Reading a nanobody interface, one candidate at a time

The target is a putative heavy-metal chelation domain-containing protein from Thermodesulfobacteriota, or possibly one domain of it.

Target sequence: MFYRQLQEKFLALATQNNLLDEEITIKTKILKTAEAIGNPDRQDYPLLKGKEFLMEATYGEARGQAYTDAPSEFTGPLADIIRLELKDTKQRALFIACLNAIMRYLEPELGTVHCKNNEPEECATEIGEFVEKLAPSFVGLVGLQPAILESLAKRLGPEKVTCVDRDEEFRGKSKFGVPIVWGDSKSMTDMFVKADLVLATGSTIVNGSLPEILALAEEHNVPVHFYGTSVAGAAHLLGLNRLCFCPT

Starting nanobody: EVQLVESGGGLVQPGGSLRLSCAASGSTFGVLAKAWYRQAPGKGRELVAGIIGKRIIIYADSVKGRFTISRDNAKNTLYLQMNSLRPEDTAVYYCAFSKPAREGFGIDEYWGQGTLVTVSS

This is the structural model for those sequences.
């Protein structure tokens, strides 16, 4: 339902802008670490550890990126991307990167390119300030982003923060005084029952967990803000709340 | 669809109090934010207070400590208790509910007609 709705909106947009012609082509590549994040002082980002990759789609001058563990390269008709079945992470990564590039082409002010160097730490500081001003009793973080988690833990206290993630290396571990809970359906539900506010990585649109997050947010009346560039195009098209302080 | 009706406005002397009510009708399922806004003559509409989700409450700096937002979910009613009123609080006060637009773009917003509060010595 969610991905079909997103696909239908992308198809409509492409139709309205004459982007379905077989001569209209788009290209994706897998960014090298320096291209993706530059040279940040912080060394615990997943992109630096080789566990996650940043795909970049290019259409003319417009660039759009997707954060994924299933990257791929593509060159061919945009129409082929729009019609993908979206049944696995690889197809969703291709689709999302291309959506972000086309949305940037149509809306040049949309930030669809990942922050570099120390900009992710600056963004995390701004996210922490945003959340702190809301004075929540409990905050959930879906997806371990180290700079964001650290900012939340320091500003609110680690006892007010819950974090779920699906990286086996963190299962049963803590960072910044916050336990990293395995992100199964039960833990996700428990988070939404407890939290006043949830921050979620935009890469959930690529890994397929975003629809569950939206359903839990509605059921438990919890505001969700997505962070990162992967969700940029979808957030614009579907009206998702996005925290976007640093991307270009 | 949500329909909102404000009540409780009126004329009050400085230092006085008023309690505004906003009665909601229709389905409020999926409503994420419930808020009071105000618009003084010749000025833009500004947020006064809001409840987001379960229990996140925000206030404009100018009203902190004097105004209290609350709700009664059983009565589907939002309240604004206004104490220590000042002439600069004179405005039309609007109730607004908002929810994410699941089938369209952006946010669905629902507004009341407003209730006038006049603070005059």
């Amino acid at each position: 339902m969610f991905y079909r709705q997103l696909q239908e909106k992308f198809l409509a947009l492409a139709t309205q802008n004459n982007l379905l012609d077989e001569e209209i082509t788009i290209k994706t590549k897998i960014l090298k670490t320096a291209e993706a994040i530059g040279n940040p002082d912080r060394q615990d980002y997943p992109l630096l550890k080789g566990k996650e990759f940043l795909m970049e789609a290019t259409y003319g001058e417009a660039r759009g990126q997707a954060y994924t563990d299933a990257p791929s390269e593509f060159t061919g008709p945009l129409a082929d991307i729009i019609r993908l079945e979206l049944k696995d992470t690889k197809q969703r990564a291709l689709f999302i990167a291309c959506l972000n590039a086309i949305m940037r082409y149509l809306e040049p002010e949309l930030g669809t390119v990942h922050c570099k160097n120390n900009e992710p730490e600056e963004c995390a500081t701004e996210i922490g300030e945003f959340v702190e001003k809301l004075a929540p009793s409990f905050v959930g973080l879906v997806g371990l982003q180290p700079a964001i988690l650290e900012s939340l833990a320091k500003r609110l206290g680690p006892e007010k923060v819950t974090c779920v993630d699906r990286d086996e290396e963190f299962r049963g571990k803590s960072k910044f005084g916050v336990p990293i809970v395995w992100g199964d359906s039960k833990s996700m539900t428990d988070m939404f029952v407890k939290a006043d506010l949830v921050l979620a990585t935009g890469s959930t649109i690529v890994n397929g967990s975003l629809p569950e997050i939206l359903a839990l947010a509605e059921e438990h009346n919890v505001p969700v803000h997505f962070y990162g560039t992967s969700v940029a195009g979808a957030a614009h098209l579907l009206g998702l709340n996005r925290l976007c302080f640093c991307p270009t | 669809e949500v329909q909102l009706v404000e009540s409780g406005g009126g004329l009050v002397q400085p230092g006085g109090s008023l309690r505004l009510s906003c009665a909601a009708s229709g389905s409020t399922f999926g409503v994420l934010a419930k808020a009071w806004y105000r618009q003084a003559p010749g000025k833009g509409r500004e947020l006064v207070a809001g409840i987001i989700g379960k229990r996140i409450i925000i206030y404009a700096d100018s009203v902190k400590g004097r105004f209290t937002i609350s709700r009664d979910n059983a009565k589907n009613t939002l309240y604004l208790q206004m104490n220590s009123l000042r002439p600069e609080d004179t405005a039309v006060y609007y109730c607004a509910f908002s929810k994410p637009a699941r089938e369209g773009f952006g946010i669905d917003e629902y507004w009341g007609q407003g209730t006038l509060v006049t603070v005059s010595s």

Numbering runs sequentially along each chain. The starting site spans the target's L134, F192 to D196, E218, N221 and P223, and is met mainly by the nanobody's CDR2 loop. All structures and binding changes here are a model's predictions, not observations.

Each candidate is built on the reference, the best design so far. Edited residues belong to the nanobody, and the residues they touch belong to the target.

Problem: V31, E103 and G106 graze the target's N221, Q5 and G239, respectively. How do V31->Q, E103->N and G106->T fare together?

Solution: The candidate underperforms in silico and cannot be placed reliably on the target. Such faint original contacts do not explain the loss.

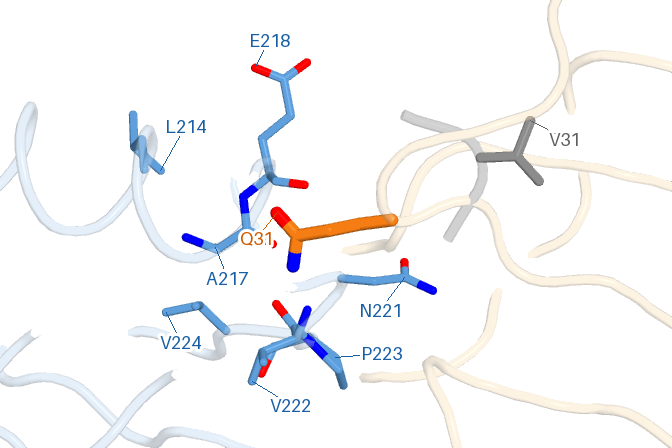
V31->Q near target E218, N221 and V222, with the old side chain gray, the new one orange and target residues blue. In every panel, a dashed line is a polar contact in that particular model; the discussion ignores those that don't recur across predictions.

Problem: L32 rests on P223, I56 lies against L134 and D196, and F105 brushes L238. What follows from L32->K, I56->S and F105->L?

Solution: Predicted affinity falls sharply, and the binding position becomes uncertain. Replacing nonpolar contacts with a charge and a small hydroxyl may be costly, though no edit is tested alone.

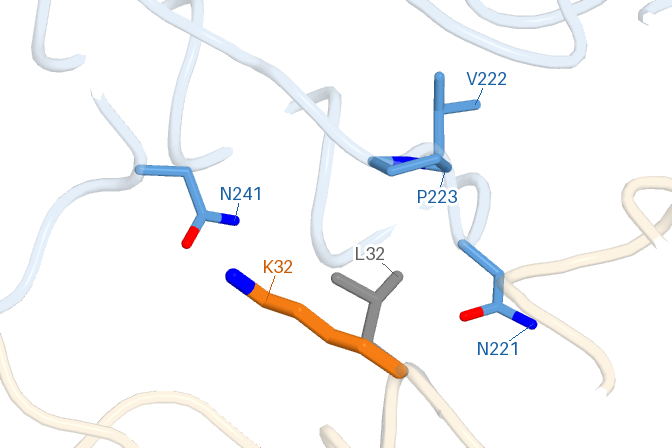
L32->K near target N221, V222 and P223.

Problem: E103, in CDR3, only skims the target's Q5. What does E103->Y do?

Solution: Predicted binding is improved, and the candidate becomes the reference. Y103 lies against M1, probably because an aromatic ring offers methionine a better nonpolar surface than glutamate does.

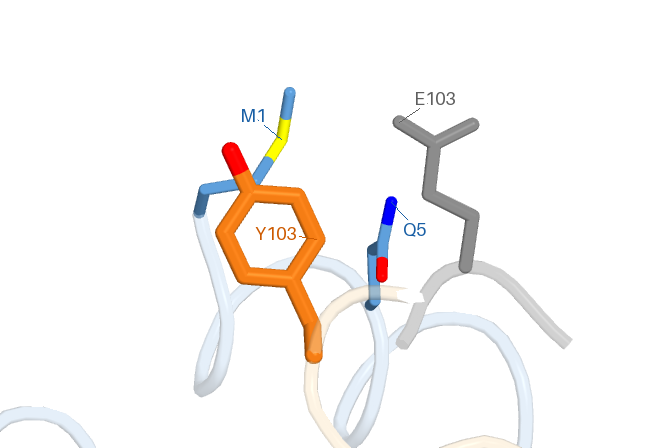
E103->Y beside target M1 and Q5.

Problem: The backbone of G53 hydrogen-bonds to N221, Y103 touches M1, and F105 now sits against F2, Q5, K9 and L238. How does G53->S with Y103->H and F105->A compare?

Solution: It ranks far worse, with no dependable placement. Alanine removes a well-engaged ring, and serine may crowd the backbone bond at 53; either could contribute.

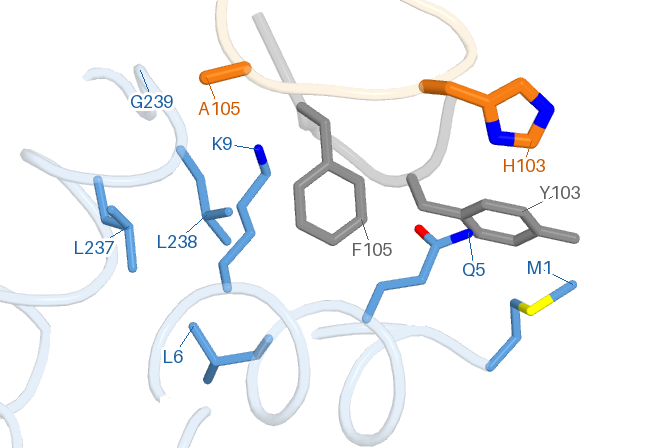
F105->A and Y103->H near target M1, Q5, K9 and L238.

Problem: F29, in CDR1, leans on E218 and E219, while P100 and A101, in CDR3, have no lasting contact. What comes of F29->K, P100->G and A101->Q?

Solution: The candidate outperforms the reference in silico and replaces it. The nanobody shifts, and Q101 lies along P223 and V224, hydrogen-bonding to the backbone of V222 and V224 while its own backbone bonds to N241. L32 gains N221, R102 gains G239, and Y103 now meets P223 and H225. Neither K29 nor G100 holds a contact. Glutamine's amide suits exposed backbone, but the added flexibility of glycine or the edit at 29 could share the credit.

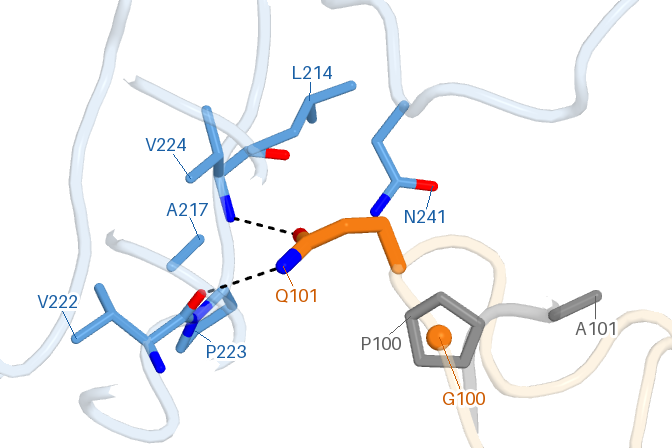
A101->Q and P100->G near target V222, P223, V224 and N241.

Problem: E109, in CDR3, makes no persistent contact with the target. What is the effect of E109->D?

Solution: Predicted binding is essentially unchanged, and the reference stays. D109 is also off the interface, so shortening the side chain while keeping its charge probably matters little.

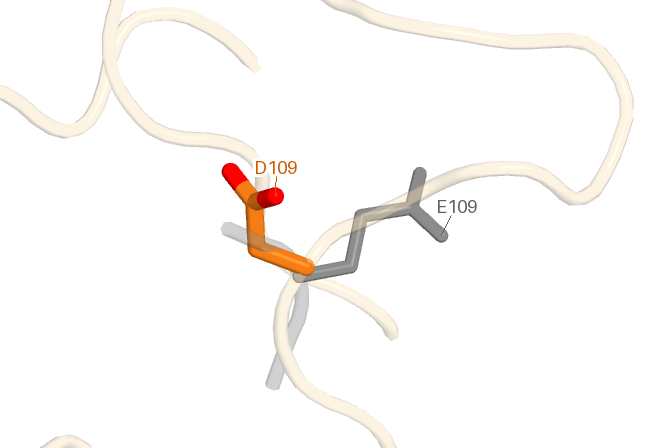
E109->D, with no target residue close enough to draw.

Problem: Y103 rests against P223 and hydrogen-bonds to H225. What happens with Y103->N?

Solution: The candidate ranks about level, so the reference keeps tyrosine. N103 touches G239 and forms a backbone-to-backbone hydrogen bond with it, while R102 loses that partner. The exchanged contacts appear to balance, suggesting that this pose does not require a ring at 103.

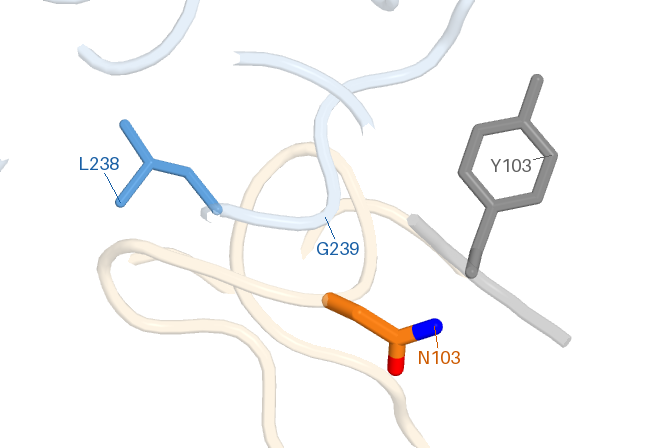
Y103->N beside target L238 and G239.

Problem: L32 covers N221, V222 and P223, G53 bonds to N221 through its backbone, and R55 forms a salt bridge with D196. How do L32->N, G53->L and R55->Y fare?

Solution: Predicted binding is greatly reduced, and no trustworthy arrangement emerges. Tyrosine cannot supply the salt bridge, leucine may crowd position 53, and asparagine makes 32 polar. Their separate costs are unknown.

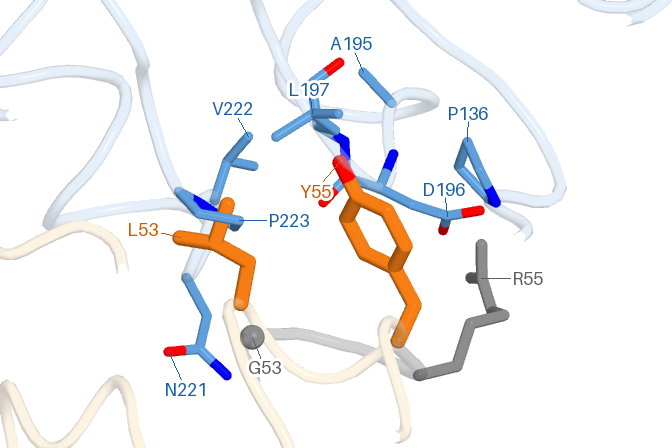
R55->Y and G53->L near target D196, N221 and P223.

Problem: Q101 hydrogen-bonds to the backbone of V222 and V224, touches P223 and V224, and bonds through its own backbone to N241. What does Q101->F do?

Solution: This edit is expected to reduce affinity. The nanobody moves, placing F101 against F130, L134 and H225, with a backbone bond to H225. R55 gains a bond to the K194 backbone and Y103 reaches F245, but L32 loses N221 and V222, and R102 loses G239. The new contacts apparently cannot repay these losses and the amide's hydrogen bonds, which a phenyl ring cannot make.

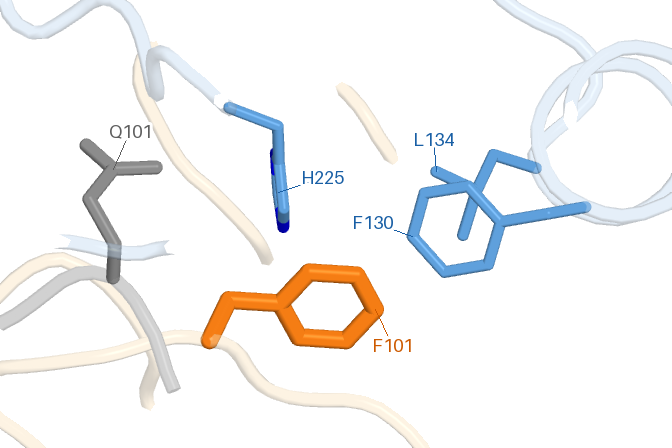
Q101->F near target F130, L134 and H225.

Problem: L32 spans N221 to P223, Q101 bonds to V222, V224 and N241, and R102 touches G239. What results from L32->P, Q101->S and R102->G?

Solution: Predicted affinity falls. In a shifted pose, P32 only grazes N221 and S101 holds no contact, although the G102 backbone bonds to N241. The smaller side chains probably lack the reach of those they replace.

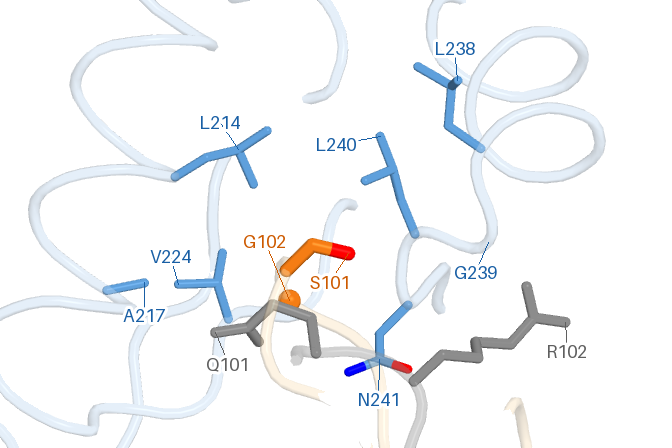
Q101->S and R102->G near target V224, G239 and N241.

Problem: The G53 backbone bonds to N221, I56 contacts L134 and D196, and R102 lies against G239. How does G53->N with I56->L and R102->F rank?

Solution: It ranks far worse, and its position on the target is unresolved. Position 53 may have no room for a side chain, but the altered branching at 56 or the ring at 102 could also be responsible.

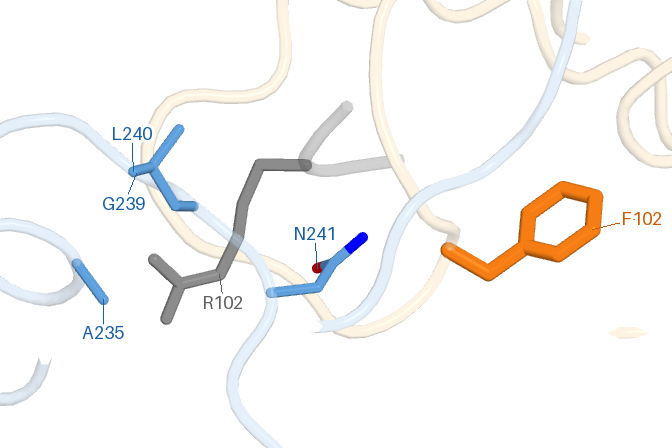
R102->F near target G239, L240 and N241.

Problem: I52 sits on P223 and R102 on G239. K54 hydrogen-bonds to the backbone of F192, V193 and A195, touches H220, and pairs backbones with N221. What follows from I52->L, K54->W and R102->L?

Solution: The candidate underperforms heavily in silico, with no credible docking. Lysine's charged tip can donate hydrogen bonds to several backbone carbonyls at once, which tryptophan cannot match. That is a plausible cause, though the other edits may contribute.

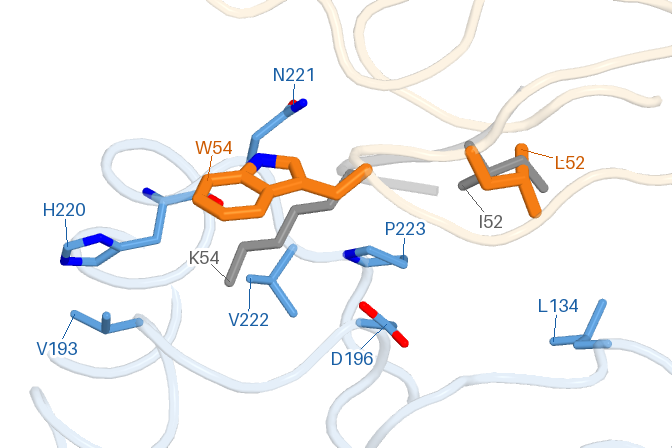
K54->W and I52->L near target V193, H220, N221 and P223.

Problem: Q101 bonds to V222, V224 and N241, R102 touches G239, and Y103 meets P223 and H225. What do Q101->S, R102->T and Y103->R do together?

Solution: Predicted binding is reduced. R103 lies along G239, L240 and N241 and bonds to the L240 backbone, but S101 and T102 make only glancing contacts, and L32 loses V222. Serine again seems too short to stand in for glutamine.

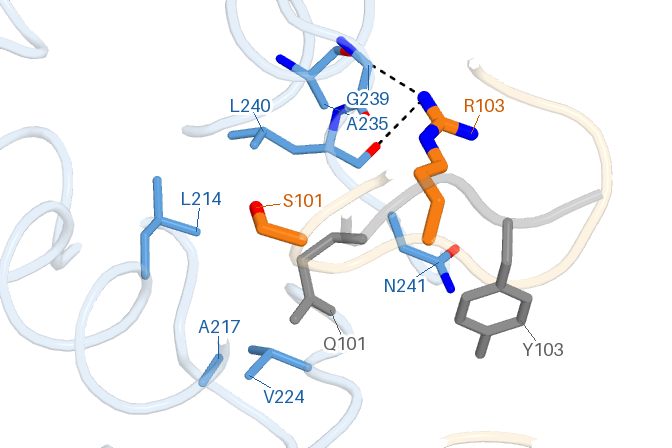
Q101->S and Y103->R near target V224, G239, L240 and N241.

Problem: L32 covers N221 to P223, K54 bonds to the backbone of F192, V193 and A195, and I56 touches L134 and D196. How do L32->I, K54->A and I56->Q compare?

Solution: Predicted affinity drops steeply, and the complex cannot be modelled with confidence. Alanine removes lysine's side-chain bonds, while glutamine puts a polar group beside L134; both may matter.

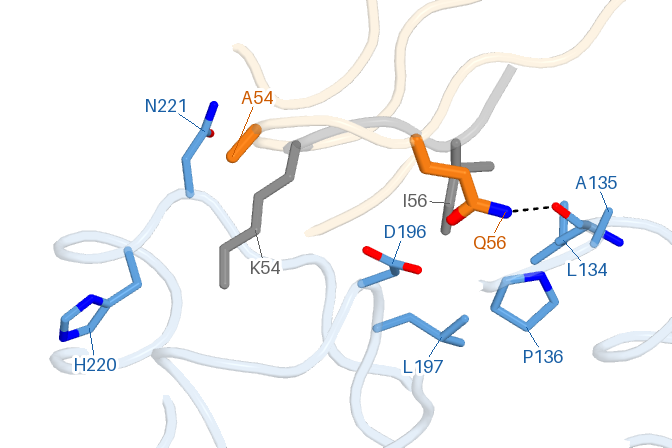
K54->A and I56->Q near target L134, D196, H220 and N221.

Problem: G30 brushes E218, K54 reaches the backbone of F192, V193 and A195, and Y103 meets P223 and H225. What comes of G30->S, K54->L and Y103->N?

Solution: The candidate ranks far worse and finds no reliable position. Y103->N is roughly neutral alone, so suspicion falls on the other edits, especially K54->L, whose side chain cannot hydrogen-bond.

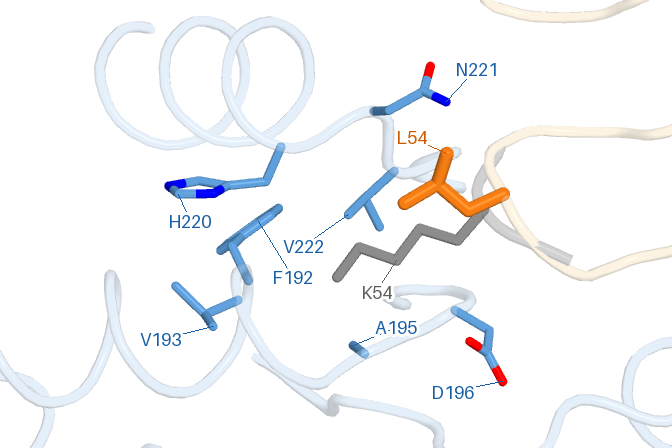
K54->L near target F192, V193, A195 and H220.

Problem: V31 skims N221, L32 rests on N221 to P223, and K54 bonds to the backbone of F192, V193 and A195. What is the effect of V31->L, L32->Q and K54->I?

Solution: These edits are expected to reduce affinity greatly, and the placement is again doubtful. Every candidate lacking K54 ranks far worse, which suggests that its charged tip matters, although each carries other edits too.

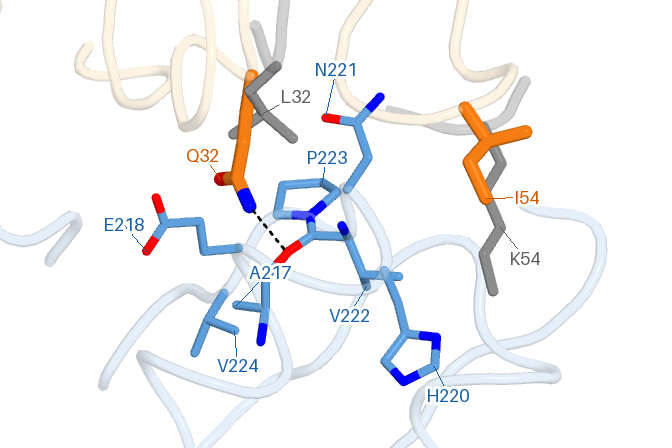
K54->I and L32->Q near target H220, N221, V222 and P223.

The best design overall carries F29->K, P100->G, A101->Q and E103->Y. It ranks far better than the start, and its predicted interface is moderately confident.

Final nanobody: EVQLVESGGGLVQPGGSLRLSCAASGSTKGVLAKAWYRQAPGKGRELVAGIIGKRIIIYADSVKGRFTISRDNAKNTLYLQMNSLRPEDTAVYYCAFSKGQRYGFGIDEYWGQGTLVTVSS

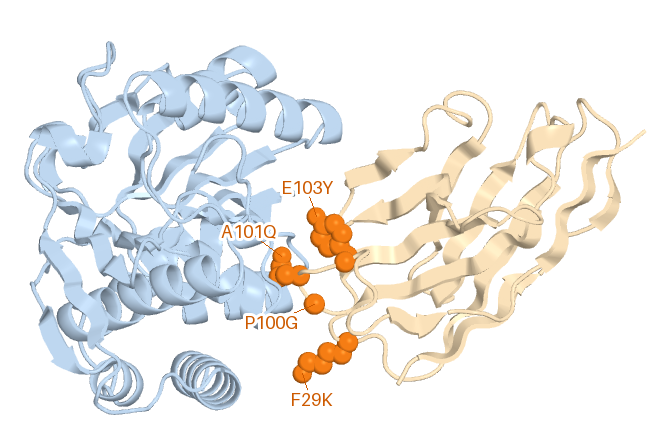
The whole final complex, with the target pale blue, the nanobody pale orange and side chains that differ from the start as orange spheres.

Against this target, the predictions favor polar side chains that reach exposed backbone, flanked by nonpolar contacts. In CDR2, that means lysine at 54 for the backbone of F192, V193 and A195, arginine at 55 for D196, and glycine at 53 beside N221. Around them, the nanobody's L32 and I52 cover the target's P223, and I56 covers L134. These preferences are inferred from contacts and grouped edits.

In CDR3, the predictions favor glutamine at 101, long enough to bond to the backbone of V222 and V224, with R102 against the target's G239. Position 103 accepts tyrosine or asparagine, and 109 accepts either acidic residue. They disfavor phenylalanine at 101 and combinations that shorten 101, replace K54, add a side chain at 53 or make 32 or 56 polar.